Mutating a nanobody against a YCII-related domain-containing protein

Target, a YCII-related domain-containing protein from Chlorellaceae: MQASAASGNTYHVLQYKFVPDMETKRAPVRQAHLDYLKNLADEKKLAMGGALVEPLDSSLLIFRNISKEEVEKIAVEDPYTKGDLVAEWTVRRYMRVVGDAE

Starting nanobody and first baseline, numbered sequentially along the chain: QVQLQESGGGLVQAGGSLTLSCAVSGLVSTIETVGWFRQAPGKEREFVAAILISIGYTYYTDSVKGRFTISRDNAKNTVFLQMNSLKPEDTAVYYCAASRTSTYSKNPTEDYFDYWGQGTQVTVSS

Predicted complex (target, then binder):
Amino acid sequence: MQASAASGNTYHVLQYKFVPDMETKRAPVRQAHLDYLKNLADEKKLAMGGALVEPLDSSLLIFRNISKEEVEKIAVEDPYTKGDLVAEWTVRRYMRVVGDAE
Amino acid sequence: QVQLQESGGGLVQAGGSLTLSCAVSGLVSTIETVGWFRQAPGKEREFVAAILISIGYTYYTDSVKGRFTISRDNAKNTVFLQMNSLKPEDTAVYYCAASRTSTYSKNPTEDYFDYWGQGTQVTVSS
Repeated sequence: MQASAASGNTYHVLQYKFVPDMETKRAPVRQAHLDYLKNLADEKKLAMGGALVEPLDSSLLIFRNISKEEVEKIAVEDPYTKGDLVAEWTVRRYMRVVGDAE
Repeated sequence: QVQLQESGGGLVQAGGSLTLSCAVSGLVSTIETVGWFRQAPGKEREFVAAILISIGYTYYTDSVKGRFTISRDNAKNTVFLQMNSLKPEDTAVYYCAASRTSTYSKNPTEDYFDYWGQGTQVTVSS
């Protein structure tokens, strides 16, 4: 099943895995990261963004109606990535089958 | 199926240069990340460099930064590793690797990559 056939929207998932001690290390850049994400949400590009907690070790960001290339650029320009706080990231196409993402 | 074929290895004097090529064939459109690993005698295979095919973003292991450059020619489905200022410790078999996922890691391991070439020998003499 193709994503366009299921919903008309396209989605990509950006997953971060954080460096050890992220809660402490992110302090000087956390606000810049949150502002970065808010702008992407205001532009209707970021549908949902957040961190996995207990423990705080990763993030899941769901993008809507932008290309894989644009998500890659978002990842490399993120204050967390530039701050060397992201141990790894991946981008994959995501097929939304259910759920309110508008 | 994806196939990777390295070329350009050989013998070179310390301080010299070589360019390695990795030709990608088969289901090329499924490949998102291409990289190079190397394995010296008696050592484990280690990450050298990688490139995101679509946007050209590159990342390197610390020991080669400033000396090695990874690049791509998407029209020819080929990735290159330009190796300058070569040192005897760069002597290794160099492997091309590819992933179906757009990926970055500070410390990439072999399991990030789905496909592997057969390797090409680089020997740097003093």

All structures and mutation effects described here come from computational prediction, not measurement.

Trial 1. What does I55T do to the binder, whose CDR2 residue Ile55 rests against Glu69, Glu72 and Lys73 on a target helix? Prediction: The mutation is expected to reduce affinity sharply. Thr55 keeps the glutamate contacts but loses Lys73, suggesting that a smaller, more polar side chain covers this helix poorly.

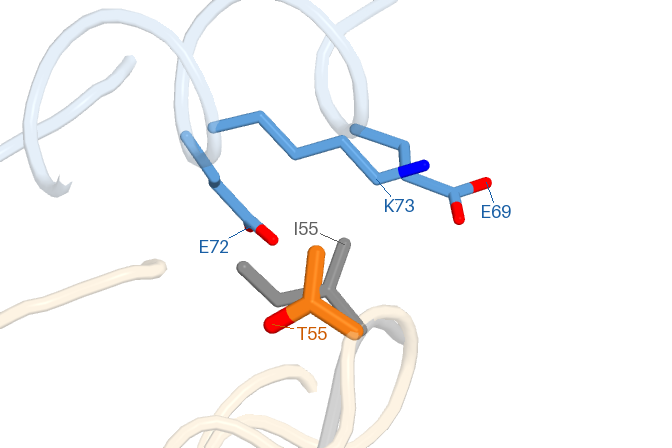
I55T beside target Glu69, Glu72 and Lys73, with the old side chain gray, the new one orange and target residues blue. Throughout, dashed lines are the polar contacts of just the one model drawn; some don't hold up in repeat predictions, and the text doesn't count them.

Trial 2. How do I55Y, Y104F and S105K fare together? Binder Ile55 lies on the helix, Tyr104 packs against target Trp89 and shares a backbone hydrogen bond with it, and Ser105 grazes target Ala87 and Glu88. Prediction: Modelled binding is much weaker. Tyr55 and Phe104 keep their partners, and Lys105 only brushes Ala87. Despite new hydrogen bonds to the helix, binder Ser102 and Lys106 lose theirs to the backbone of target Val91 and Asp84. CDR3 may be seated less well, though no single mutation can be blamed.

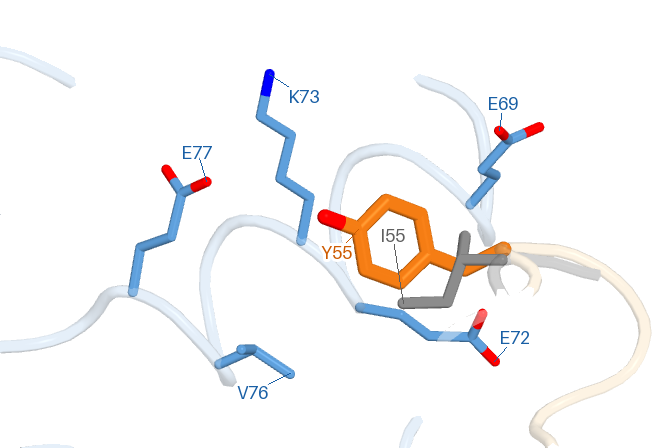
I55Y with target Glu69, Glu72, Lys73, Val76 and Glu77.

Trial 3. What follows when Y112W replaces binder Tyr112, which hydrogen-bonds to target Glu88? Prediction: The swap is predicted to be tolerated, with no gain, so the baseline stays. Trp112 lies against target Glu88 and Thr90, and this packing may offset the lost bond.

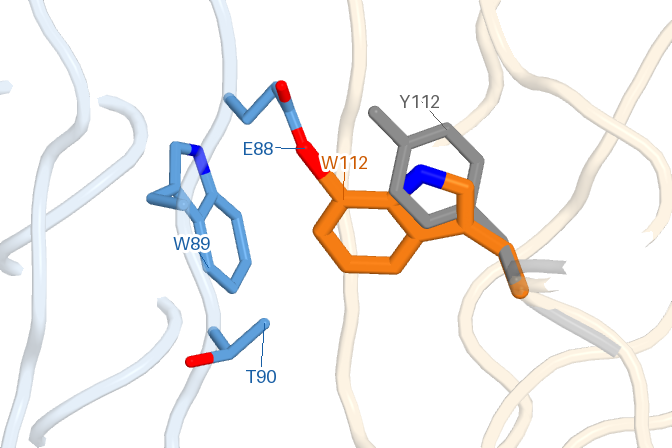
Y112W near target Glu88, Trp89 and Thr90.

Trial 4. What about Y104D, which puts an acid where the binder's ring meets target Trp89? Prediction: By the model, this variant is far less likely to bind. It cannot be placed reliably on the target, so its contacts are unknown. Losing aromatic packing and adding charge near target Glu88 could both contribute.

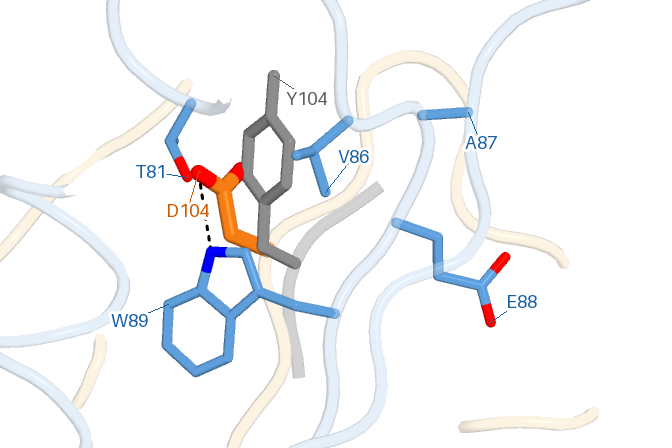
Y104D with target Val86, Ala87, Glu88 and Trp89.

Trial 5. How does I55M, with its flexible, unbranched side chain, compare with Ile55 on target Glu69, Glu72 and Lys73? Prediction: Computed binding is weaker. Met55 retains Glu72 and Lys73 but leaves Glu69, so isoleucine's shape probably matters along with its hydrophobicity.

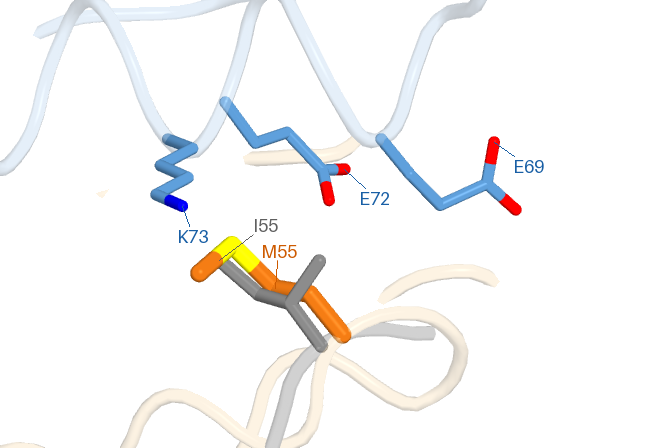
I55M against target Glu69, Glu72 and Lys73.

Trial 6. What happens when Y104L trades the binder's ring on target Trp89 for an aliphatic side chain? Prediction: The change is predicted to be very damaging. Leu104 still touches Trp89 and keeps the backbone bond, but binder Ser102 loses its packing against target Glu72, and binder Lys106 its salt bridge to target Asp84. A ring may help position the whole loop.

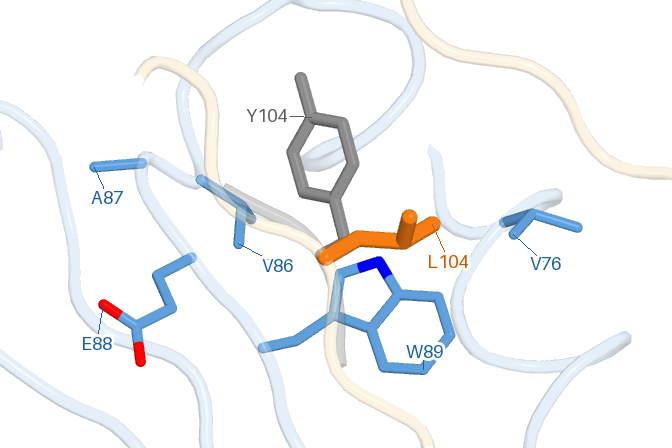
Y104L among target Val76, Val86, Ala87, Glu88 and Trp89.

Trial 7. And Y104F alone, which removes just the hydroxyl from the binder residue paired with target Trp89? Prediction: Expected affinity is about the same, and the baseline keeps tyrosine. Phe104 preserves both the packing and the backbone bond, which points to the ring as the useful part.

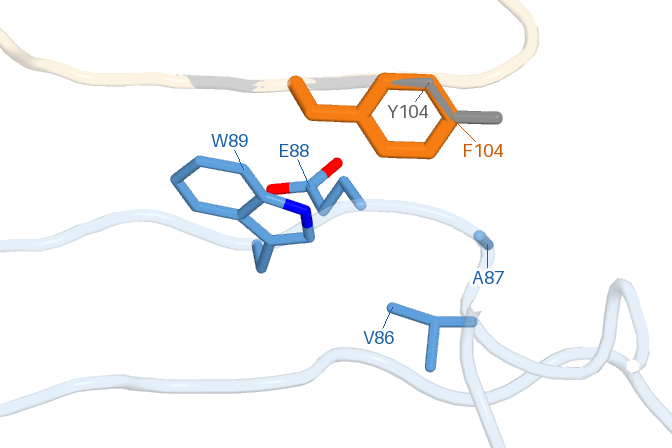
Y104F beside target Val86, Ala87, Glu88 and Trp89.

Trial 8. What comes of combining I55R, T101D and S102E? Binder Ile55 covers the helix, Thr101 touches target Thr90, and Ser102 hydrogen-bonds to target Glu72 and, backbone to backbone, Val91. Prediction: Binding is far less likely, by the model, which finds no dependable arrangement for the complex. Glu102 might repel Glu72, but the mutations' effects cannot be separated.

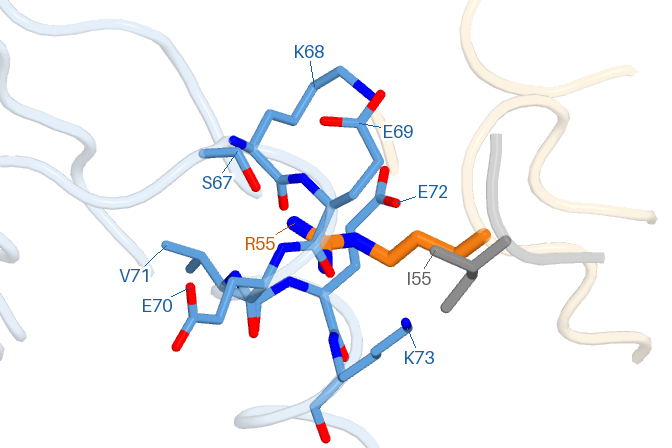
I55R, with the variant laid onto the baseline's pose, alongside target Ser67 through Lys73.

Trial 9. What does T103W do where binder Thr103 hydrogen-bonds to the backbone of target Trp89? Prediction: Modelled binding is essentially unchanged, and the mutation is not kept. Trp103 gives up that bond and leans on target Thr90, apparently an even trade.

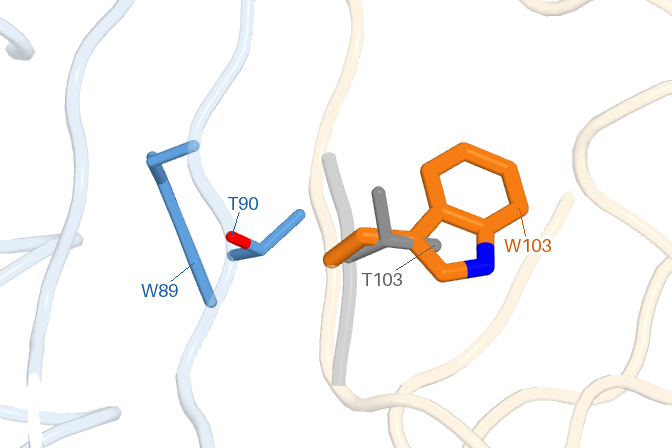
T103W next to target Trp89 and Thr90.

Trial 10. How does T101I affect the spot where binder Thr101 meets Thr90 on the target's strand? Prediction: It is expected to enhance affinity, and it joins the baseline. Ile101 keeps Thr90 and also reaches target Arg92. The larger hydrophobic side chain plausibly packs against the arginine's nonpolar stem.

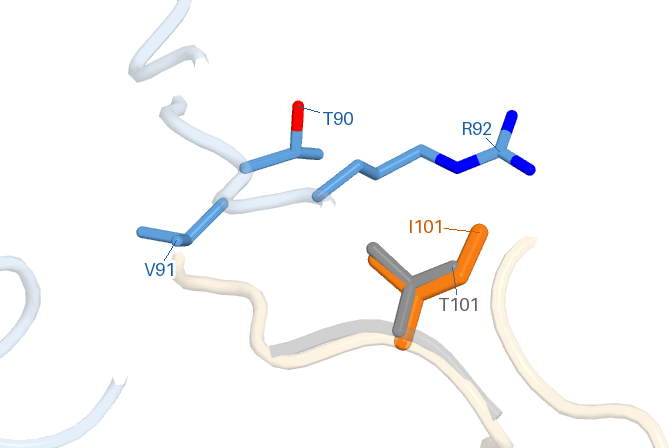
T101I with target Thr90, Val91 and Arg92.

Trial 11. What if Y57F takes the hydroxyl off binder Tyr57, which sits against target Val76? Prediction: The mutation is predicted to be neutral and is not carried forward. Phe57 still contacts Val76, so the ring seems sufficient for this hydrophobic contact.

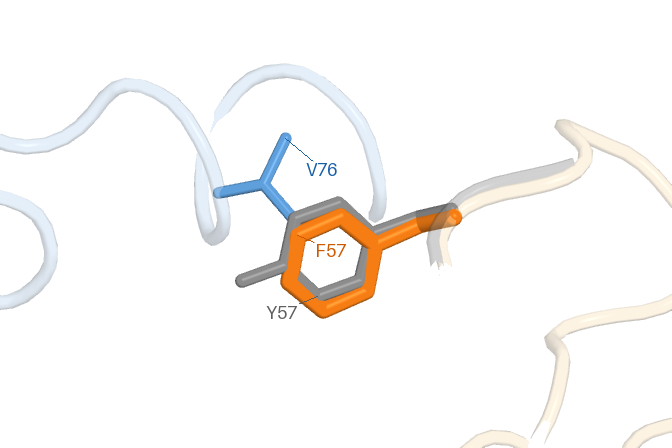
Y57F beside target Val76.

Trial 12. What is the joint effect of I55L, T103N and Y104F? Binder Ile55 touches target Glu69, Glu72 and Lys73, while Thr103 and Tyr104 bond to the backbone of target Trp89. Prediction: Computed binding is weaker than the baseline's. Leu55 adds target Val76 and Phe104 holds its contacts, but Asn103 only skims the strand, and binder Ser54 switches its hydrogen bond from Glu72 to Glu69. Since Y104F was tolerated alone, the other mutations are likelier causes, though neither is isolated.

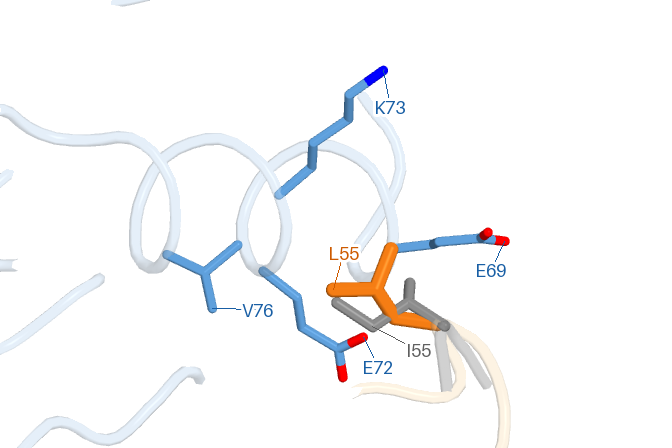
I55L against target Glu69, Glu72, Lys73 and Val76.

Trial 13. What results when L52V shortens binder Leu52, which in this baseline packs against target Trp89? Prediction: This is predicted to be advantageous, and the baseline takes it up. Val52 makes only faint contact with target Glu72 and Trp89, while binder Lys106 gains packing against target Val19 and Asp84. The local contacts do not explain the gain; perhaps the smaller residue lets CDR3 settle differently.

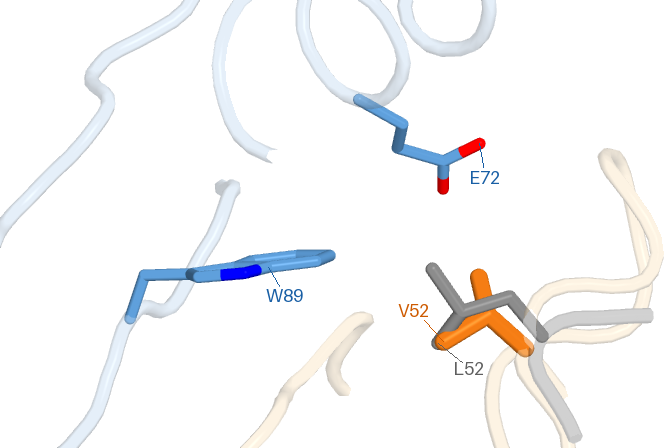
L52V near target Glu72 and Trp89.

Trial 14. How do T103S, K106R and Y112S act together? Binder Thr103 bonds to the backbone of target Trp89, and Tyr112 touches and bonds to target Glu88. Binder Lys106 contacts target Val19, Asp84 and Ala87, with a salt bridge to Asp84. Prediction: The variant is more likely to bind, by the model, and all three mutations enter the baseline. Ser103 rests on target Thr90, and Ser112 has no lasting contact. Arg106 loses Val19, keeps the salt bridge and Ala87 contacts, and adds a hydrogen bond to the Asp84 backbone. Arginine's extra hydrogen-bond donors may help, but the credit belongs to the set.

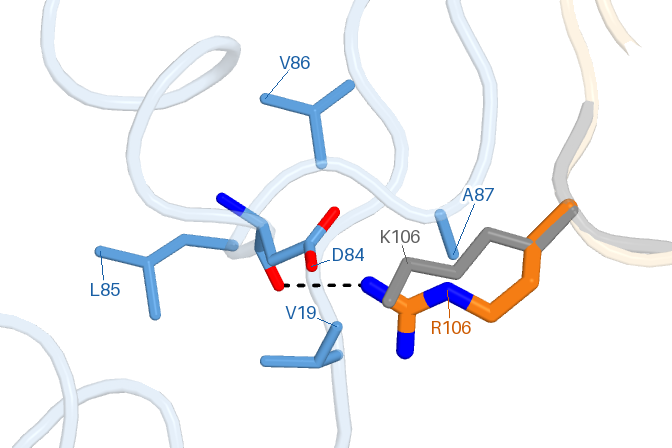
K106R among target Val19, Asp84, Leu85, Val86 and Ala87.

Trial 15. What does S105E do, now that binder Ser105 lies against target Glu88? Prediction: It is expected to reduce affinity, so serine stays. Glu105 still touches Glu88, bringing like charges together, and binder Ser102 loses its packing against target Glu72. Repulsion is the likely cause.

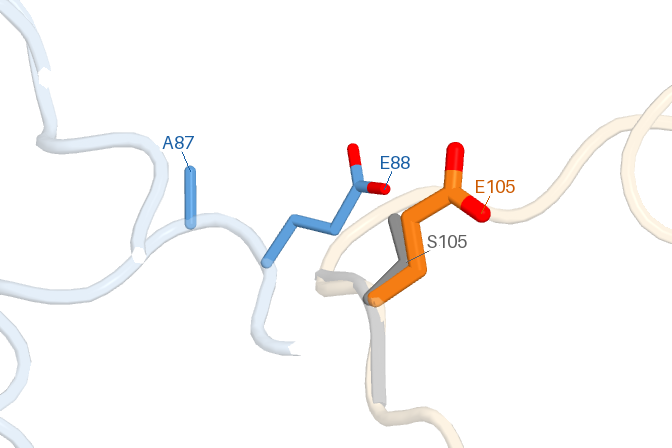
S105E beside target Ala87 and Glu88.

Trial 16. What about Y57N, at a binder ring that now contacts both Val76 and Trp89 of the target? Prediction: The mutation is predicted to be damaging, and tyrosine remains. Asn57 reaches Val76 but not Trp89, probably because a small polar side chain cannot span this hydrophobic patch as a ring can.

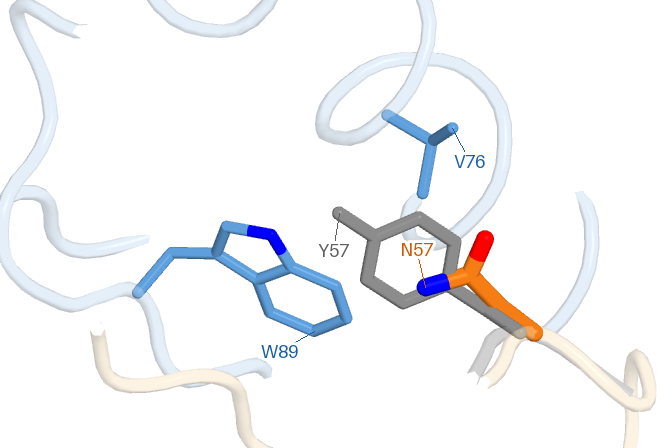
Y57N with target Val76 and Trp89.

The best design carries L52V, T101I, T103S, K106R and Y112S. Its interface is modelled with confidence, and its predicted binding is much stronger than that of the starting nanobody.

Final sequence: QVQLQESGGGLVQAGGSLTLSCAVSGLVSTIETVGWFRQAPGKEREFVAAIVISIGYTYYTDSVKGRFTISRDNAKNTVFLQMNSLKPEDTAVYYCAASRISSYSRNPTEDSFDYWGQGTQVTVSS

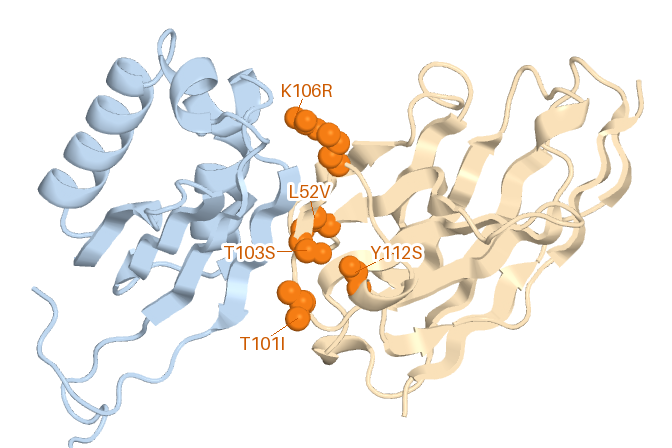
The final complex, with the target pale blue, the binder pale orange and side chains that differ from the start as orange spheres.

Against this target, the predictions favor a CDR3 that runs along the exposed strand, with binder residues 102, 104 and 106 making backbone hydrogen bonds to target Val91, Trp89 and Ala87. They favor isoleucine at 101 against target Thr90 and Arg92, and tyrosine or phenylalanine at 104 against Trp89. Every baseline also keeps Ser102 beside target Glu72 and a positive residue at 106 paired with target Asp84; arginine is favored there in company with serines at 103 and 112.

On the helix side, the predictions favor binder Ile55 across target Glu69, Glu72 and Lys73, an aromatic ring at 57 over target Val76, and valine rather than leucine at 52. Binder Glu32 forms a salt bridge with target Lys68 and binder Ser54 bonds to Glu72, though neither was varied. Binder positions 103 and 112 appear permissive. The changes to avoid, by the model, are removing the ring at 57 or 104, putting threonine or methionine at 55, and placing an acid at 105 beside target Glu88.